Biochemist: The target is a Retrotransposon Copia-like N-terminal domain-containing protein from Phaseoleae: MANSENTNPTNTNLTNANPNSLSDHLVNPANPLFLHPAENPSLVLVTPLLEDNNYHQWKHDMFVALETKNKEQFVLGTLPCPTSTDPLHETWKRCNKMVMSWLTRSMTPLIKQSVMWMDTAFDIWTDLLERFSHGDKFRIANL

The starting design is a 63-residue minibinder: SREEIKRILKPISWILYDLIVAYQEKAREKEAREGEGAGREDRRIVAILLRLMDLGNEIVAAL

Backbone model:
Amino acid sequence: MANSENTNPTNTNLTNANPNSLSDHLVNPANPLFLHPAENPSLVLVTPLLEDNNYHQWKHDMFVALETKNKEQFVLGTLPCPTSTDPLHETWKRCNKMVMSWLTRSMTPLIKQSVMWMDTAFDIWTDLLERFSHGDKFRIANL
Amino acid sequence: SREEIKRILKPISWILYDLIVAYQEKAREKEAREGEGAGREDRRIVAILLRLMDLGNEIVAAL
């Protein structure tokens, strides 16, 4: 039946669901969609750069850096892209691109090249987990 | 579709990456053992594989 939000005892104020949520991201640093206008996509957040043998330390350091910038949800996938008609769609895409830039700027060139085709920080993060988390990814070329 | 192409390219990207690393390592081993230039053929293969990886990136960018 109605497993709904229809608890109508009183105050079913539609605007009471945070009427400023569409603009909150412009002023509230705690909003994961907040992006400081001077934020720099060219920052190298983690050194040494991601390479074959340092994935677990790199992942830890990168996640902490993303948490500091309140952007970890983009790599976790817990803040999905709004539909293309949502007013926040372009904002989300800009944030996603910023996180993708931070990720790839902290990678060695070959790893960066291997993930440049991906559209989202979540896809990159998940691919790195699948590819590097076990340490022994490829034996075919053990010619 | 774009999503189908990306699904196909993911395992290809993994294969290209692993092949490039393997041939770079072979070149380094030959050069350490046999001197500079011993890995030339392996490095030529690396260059080809790198261009293939770039092409894949360009395909997705065009979609």

Where do they meet?

Structural biologist: Two binder helices cover the target's Leu110, Ile111, Gln113, Ser114 and a loop residue, Trp117. The first helix also reaches the target's charged Asp119, Asp127, Glu130 and Arg131. However plausible, all structures and binding effects here are computed rather than measured.

Biochemist: What about swapping the binder's lysine 10 to arginine, isoleucine 20 to glutamine and alanine 22 to threonine?

Structural biologist: Predicted binding is sharply reduced. Originally, Lys10 pairs with target Glu130 and Ile20 rests on target Leu110. Making that hydrophobic contact polar may hurt, but the mutant cannot be placed reliably, so the cause is uncertain. The start remains the incumbent, our best design so far.

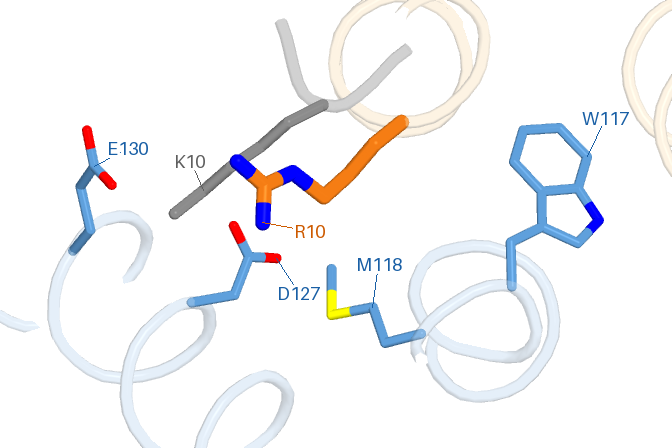
Lysine 10 to arginine near target Trp117, Asp127 and Glu130, with the old side chain gray, the new orange and target residues blue. The close-ups each come from a single predicted structure, whose polar contacts are dashed; the text counts only contacts that most of the models share.

Biochemist: And tryptophan 14 to arginine?

Structural biologist: Predicted binding is improved, and this mutant becomes the incumbent. On the first helix, Trp14 hydrogen-bonds to target Asp127; arginine makes a salt bridge instead and still lies against target Arg131. The new pairing apparently outweighs having two positive charges close together. Binder Ser13 also gains a hydrogen bond to target Trp117.

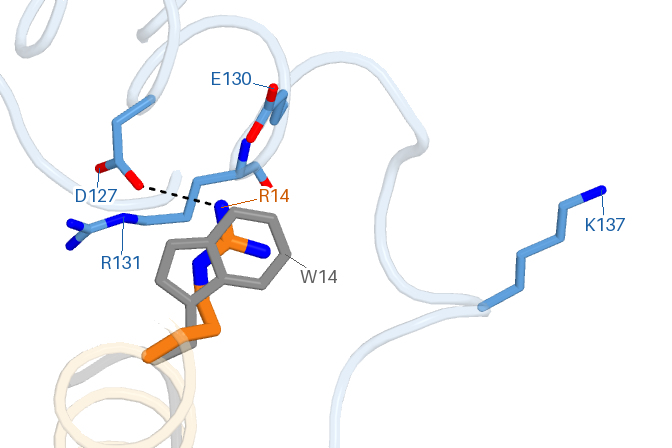
Tryptophan 14 to arginine, with target Asp127, Glu130 and Arg131.

Biochemist: Arginine 14 to tyrosine, with tyrosine 17 to tryptophan?

Structural biologist: That mutant is far less likely to bind, by the model, and has no dependable pose. It gives up Arg14's charge and enlarges Tyr17, which nestles among target Leu110, Ile111, Ser114 and Arg131. Either swap could be responsible.

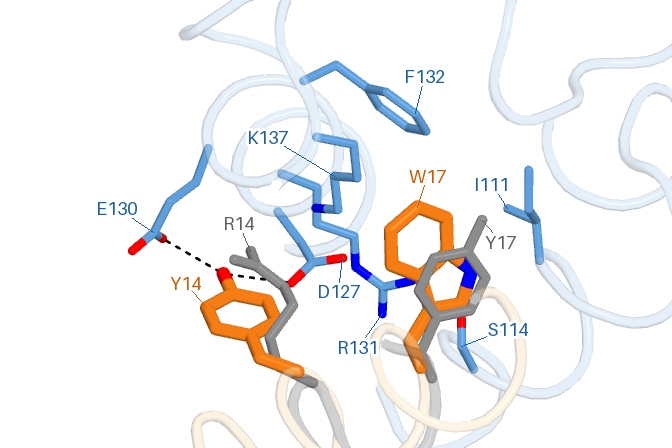
Arginine 14 to tyrosine and tyrosine 17 to tryptophan, with target Ile111, Ser114, Asp127 and Arg131.

Biochemist: What does glutamate 41 to isoleucine do?

Structural biologist: Predicted binding is essentially unchanged. Neither side chain at this second-helix position keeps contact with the target, and Glu41 stays.

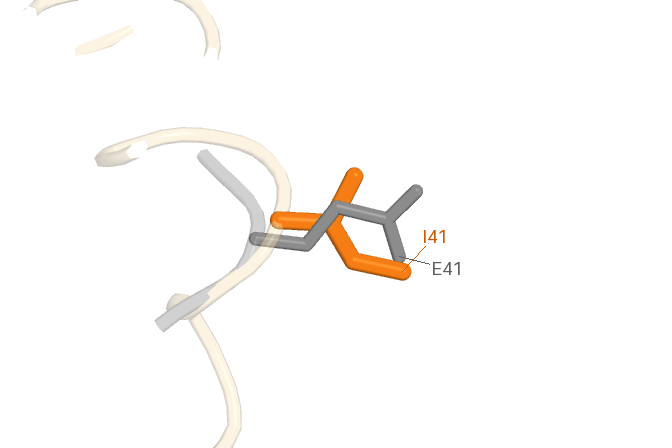
Glutamate 41 to isoleucine, with no target residue close enough to draw.

Biochemist: How about arginine 14 to phenylalanine?

Structural biologist: It is predicted to weaken binding greatly. The ring still meets target Arg131, but the bridge to target Asp127 disappears, as does Ser13's bond to target Trp117. Packing alone seems insufficient at this charged patch.

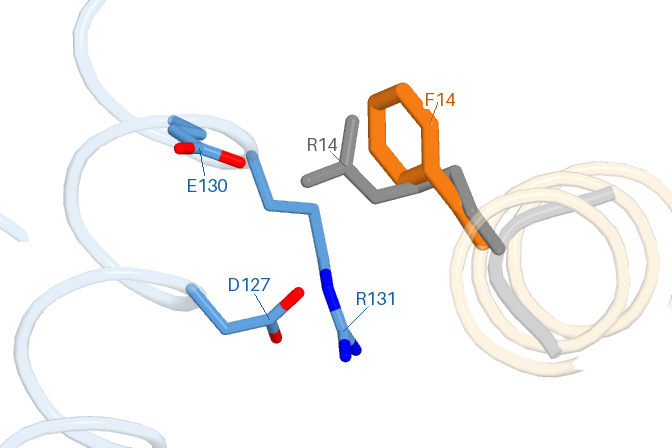
Arginine 14 to phenylalanine, with target Asp127, Glu130 and Arg131.

Biochemist: Valine 21 to leucine, aspartate 54 to arginine and valine 60 to alanine?

Structural biologist: Predicted binding is greatly reduced. Leu21 reaches target Leu110 better than valine, but binder positions 54 and 50 both lose hydrogen bonds to target Gln113. Ala60 still touches target Trp117, with less hydrophobic surface to offer. The second helix may loosen, though no single swap can be blamed.

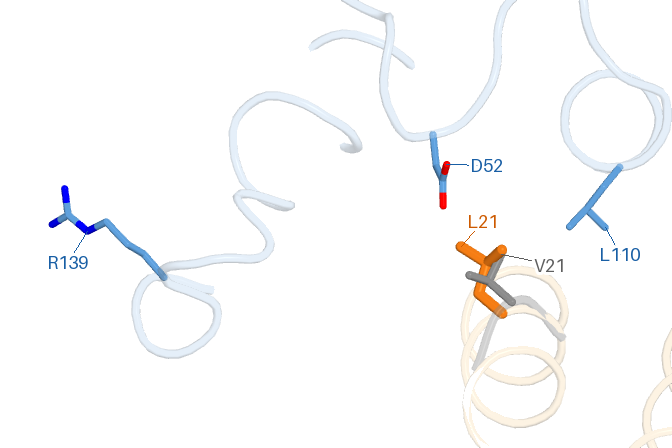
Valine 21 to leucine, with target Asp52, Leu110 and Arg139.

Biochemist: And lysine 26 to glycine plus aspartate 54 to lysine?

Structural biologist: By the model, binding is much less likely. Gly26 loses lysine's packing and hydrogen bond with target Leu143, and Lys54 only grazes target Gln113, where aspartate forms a hydrogen bond. Glycine's flexibility may also destabilize the first helix.

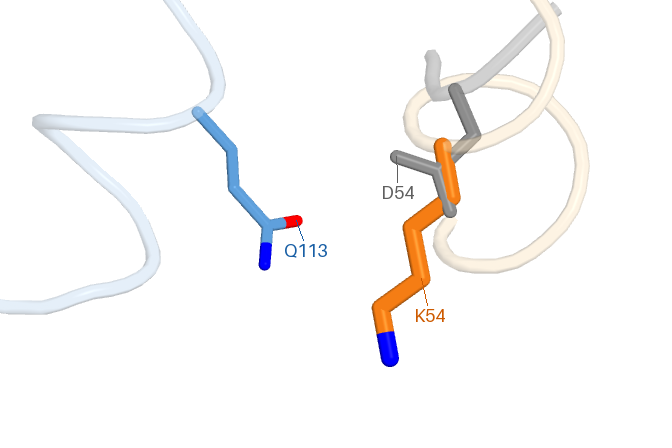
Aspartate 54 to lysine, beside target Gln113.

Biochemist: What about aspartate 54 to glutamine?

Structural biologist: Predicted binding is about the same, so the incumbent stands. Glutamine merely brushes target Gln113, suggesting that aspartate's hydrogen bond is dispensable and that its loss alone doesn't explain the previous two mutants.

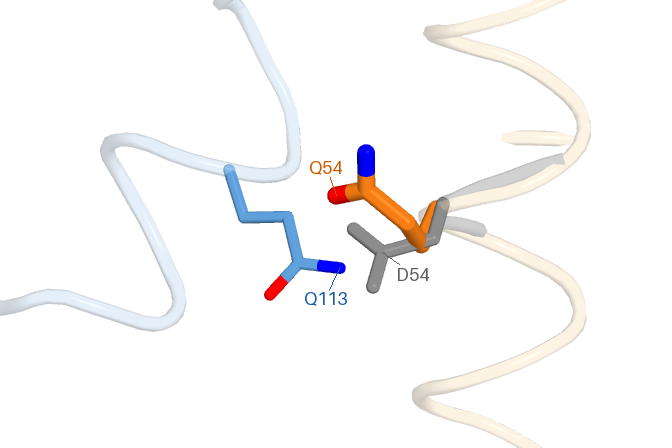
Aspartate 54 to glutamine, beside target Gln113.

Biochemist: Arginine 14 to valine?

Structural biologist: This swap is predicted to weaken binding severely. Valine keeps contact with target Arg131 but cannot pair with target Asp127. Like phenylalanine, it lacks the side-chain hydrogen-bond donor that arginine and tryptophan share, which may matter here.

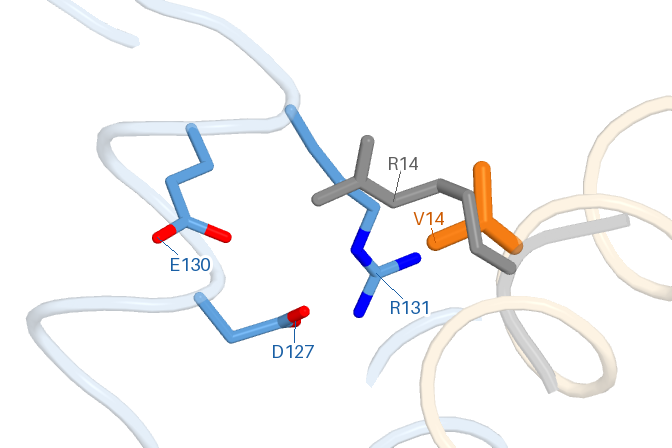
Arginine 14 to valine, with target Asp127, Glu130 and Arg131.

Biochemist: Take lysine 10 to tryptophan, tyrosine 17 to phenylalanine and glutamine 24 to tryptophan.

Structural biologist: Predicted binding is heavily reduced, and no convincing complex emerges. The swaps remove Lys10's charge, which pairs with target Glu130, and Tyr17's hydroxyl, a partner for target Asp52, while adding bulk near target Leu110. Their effects cannot be separated.

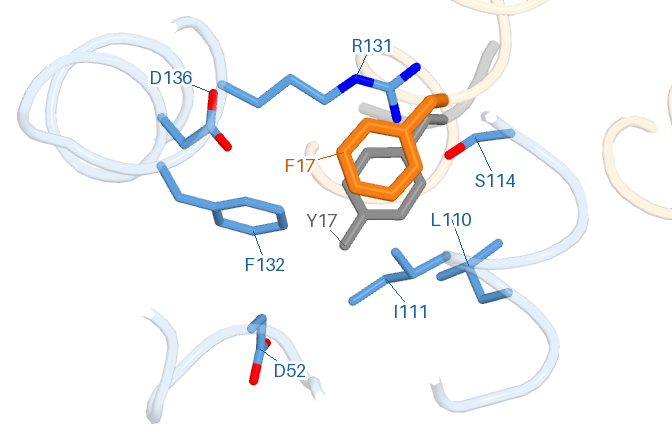
Tyrosine 17 to phenylalanine, with target Asp52, Leu110, Ile111 and Arg131.

Biochemist: How does leucine 50 to histidine fare?

Structural biologist: It leaves predicted binding roughly level. The binder's backbone bond to target Gln113 persists, and histidine adds a side-chain bond to the same residue, perhaps only replacing one with water. Leu50 stays.

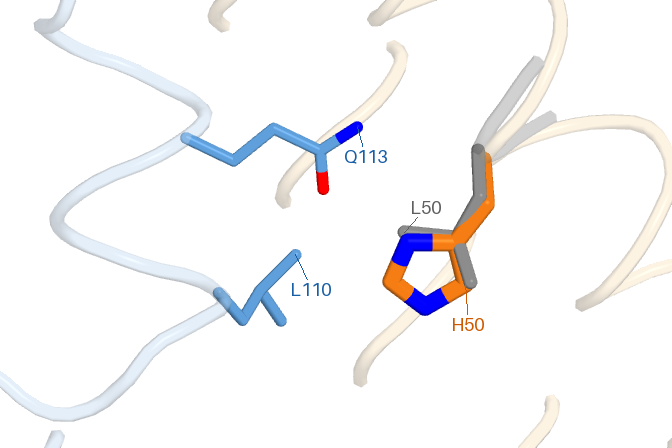
Leucine 50 to histidine, with target Leu110 and Gln113.

Biochemist: Isoleucine 5 to valine, isoleucine 15 to threonine and aspartate 54 to glutamine?

Structural biologist: Together they are predicted to strengthen binding, and all three join Arg14 in the incumbent. The contacts don't explain why: positions 5 and 15 have no lasting target contact before or after, and positions 50 and 54 lose their bonds to target Gln113. Gln54 alone makes little difference, so the other swaps or the combination presumably matter.

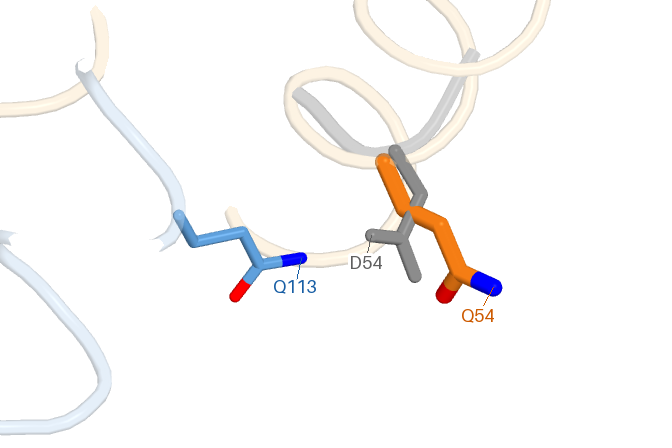
Aspartate 54 to glutamine, with target Gln113.

Biochemist: What of arginine 14 to asparagine, leucine 19 to serine and glutamine 54 to glutamate?

Structural biologist: The model makes this mutant far less likely to bind. In the current incumbent, Arg14 lies along target Arg131, though without its earlier salt bridge. The shorter asparagine loses that packing and scarcely reaches target Asp127. Ser19 drops a faint contact with target Leu143, while position 54 stays marginal. Losing Arg14 is a plausible cause, but it isn't isolated.

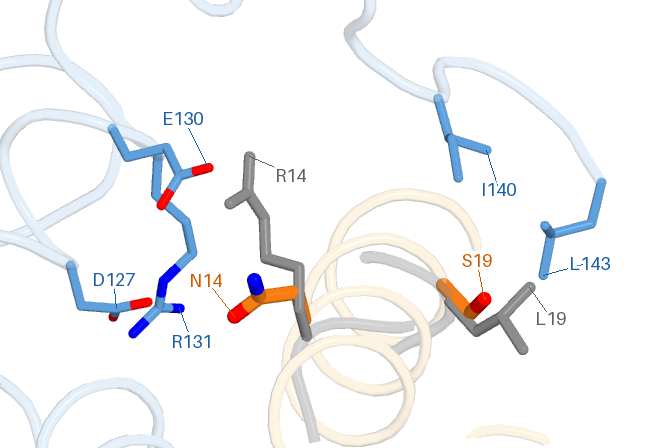
Arginine 14 to asparagine and leucine 19 to serine, with target Asp127, Arg131 and Leu143.

Biochemist: Serine 13 to tryptophan, together with valine 60 to isoleucine?

Structural biologist: Predicted binding is reduced. Ser13 hydrogen-bonds to the target's Ser114 backbone and Trp117; tryptophan leans on both residues without those bonds. Ile60 meets target Trp117 as valine does. Added bulk seems a poor substitute for the polar fit.

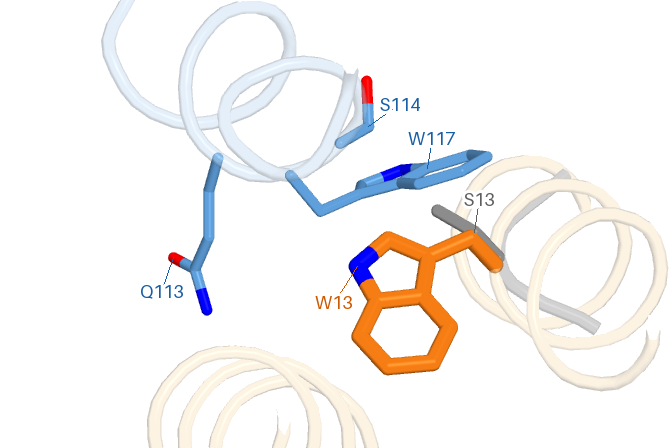
Serine 13 to tryptophan, with target Gln113, Ser114 and Trp117.

Biochemist: And serine 13 to alanine with glutamate 34 to serine?

Structural biologist: That pair is also predicted to weaken binding. Ala13 touches target Trp117 but forfeits both hydrogen bonds, while position 34 makes no regular target contact either way. Both mutants point to Ser13's hydroxyl, although each carries a second swap.

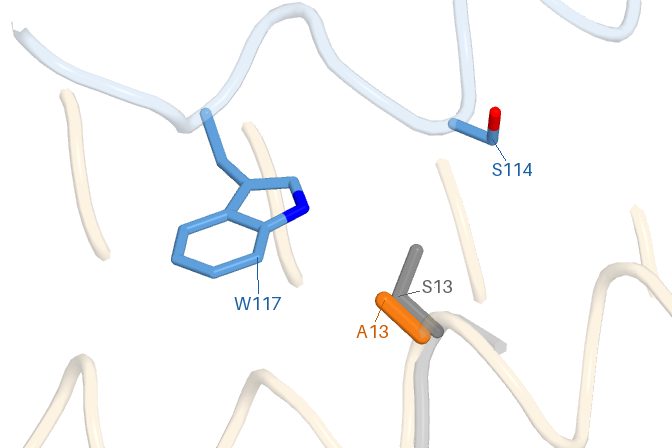
Serine 13 to alanine, with target Ser114 and Trp117.

Biochemist: Arginine 2 to leucine, leucine 19 to phenylalanine and glutamate 25 to tyrosine?

Structural biologist: Predicted binding is strongly reduced. Target Asp119 loses its salt bridges to binder Arg2 and Lys6, and neither new ring makes a substantial contact. Binder Lys10 picks up Asp119 and Arg14 regains target Asp127, apparently without making up the loss.

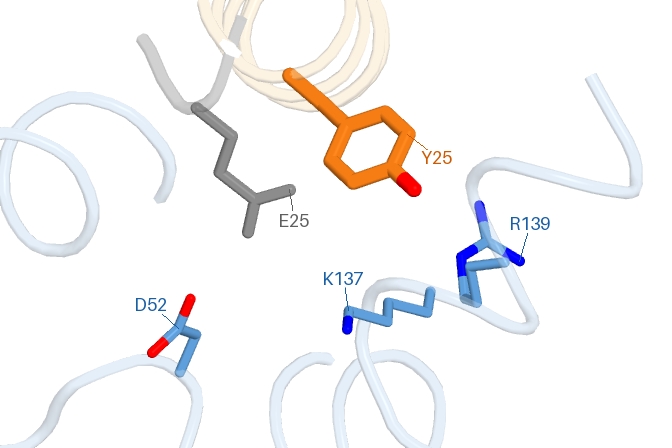
Glutamate 25 to tyrosine, with target Asp52, Lys137 and Arg139.

Biochemist: What about leucine 9 to histidine and arginine 44 to glutamate?

Structural biologist: Predicted binding is improved, and both swaps enter the incumbent. Unlike leucine, His9 settles against target Trp117 from the first helix, while Lys6 loses some packing with target Asp119. Ring-to-ring contact is an appealing explanation, but the charge reversal at 44 could contribute even without a steady target contact.

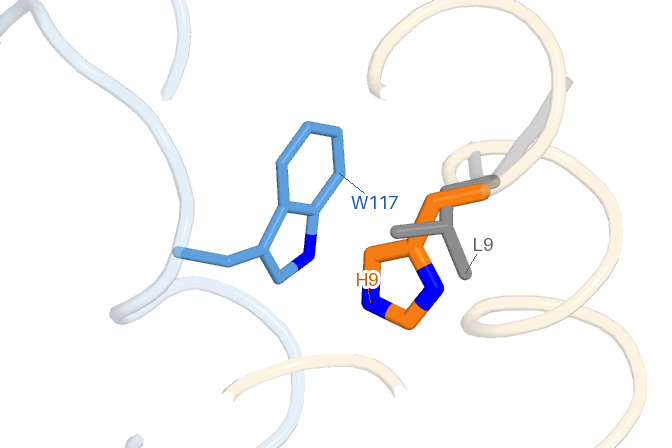
Leucine 9 to histidine, beside target Trp117.

Biochemist: Which design is best overall?

Structural biologist: The one carrying Val5, His9, Arg14, Thr15, Glu44 and Gln54, with a confidently modelled interface and predicted binding greatly improved over the start: SREEVKRIHKPISRTLYDLIVAYQEKAREKEAREGEGAGREDREIVAILLRLMQLGNEIVAAL

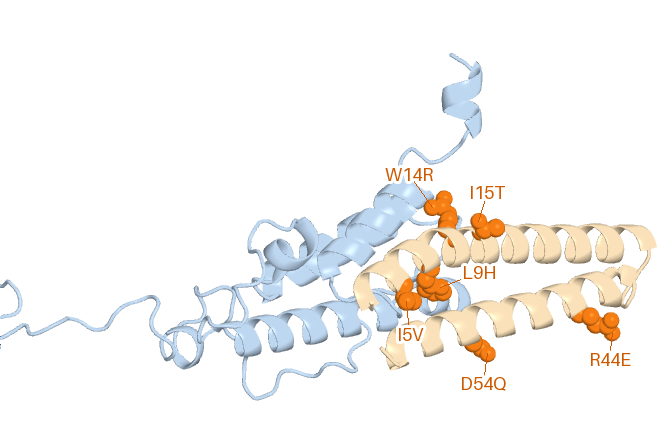
The whole final complex, with the target pale blue, the binder pale orange and side chains that differ from the start as orange spheres.

Biochemist: So what does this target want from a binder?

Structural biologist: The predictions favor surrounding target Trp117 with the binder's Lys6, His9, Lys10, Asn57 and Val60, and offering target Asp119 positive side chains at 2 and 6. They favor a small hydroxyl at 13 for the target's Ser114 backbone, and arginine at 14, long and polar enough to lie along target Arg131 near Asp127. Binder Tyr17 and Ile20 supply aromatic and aliphatic cover around target Leu110. Met53 rests against target Gln113 and Ser114, and Asn57 bonds to that glutamine's backbone, though no mutant tests either.

The predictions argue against purely hydrophobic side chains at 14 and, less directly, against losing Ser13's hydroxyl, replacing Tyr17 or removing positive charge at 2 or 10. Hydrogen bonds from binder positions 50 and 54 to target Gln113 appear optional.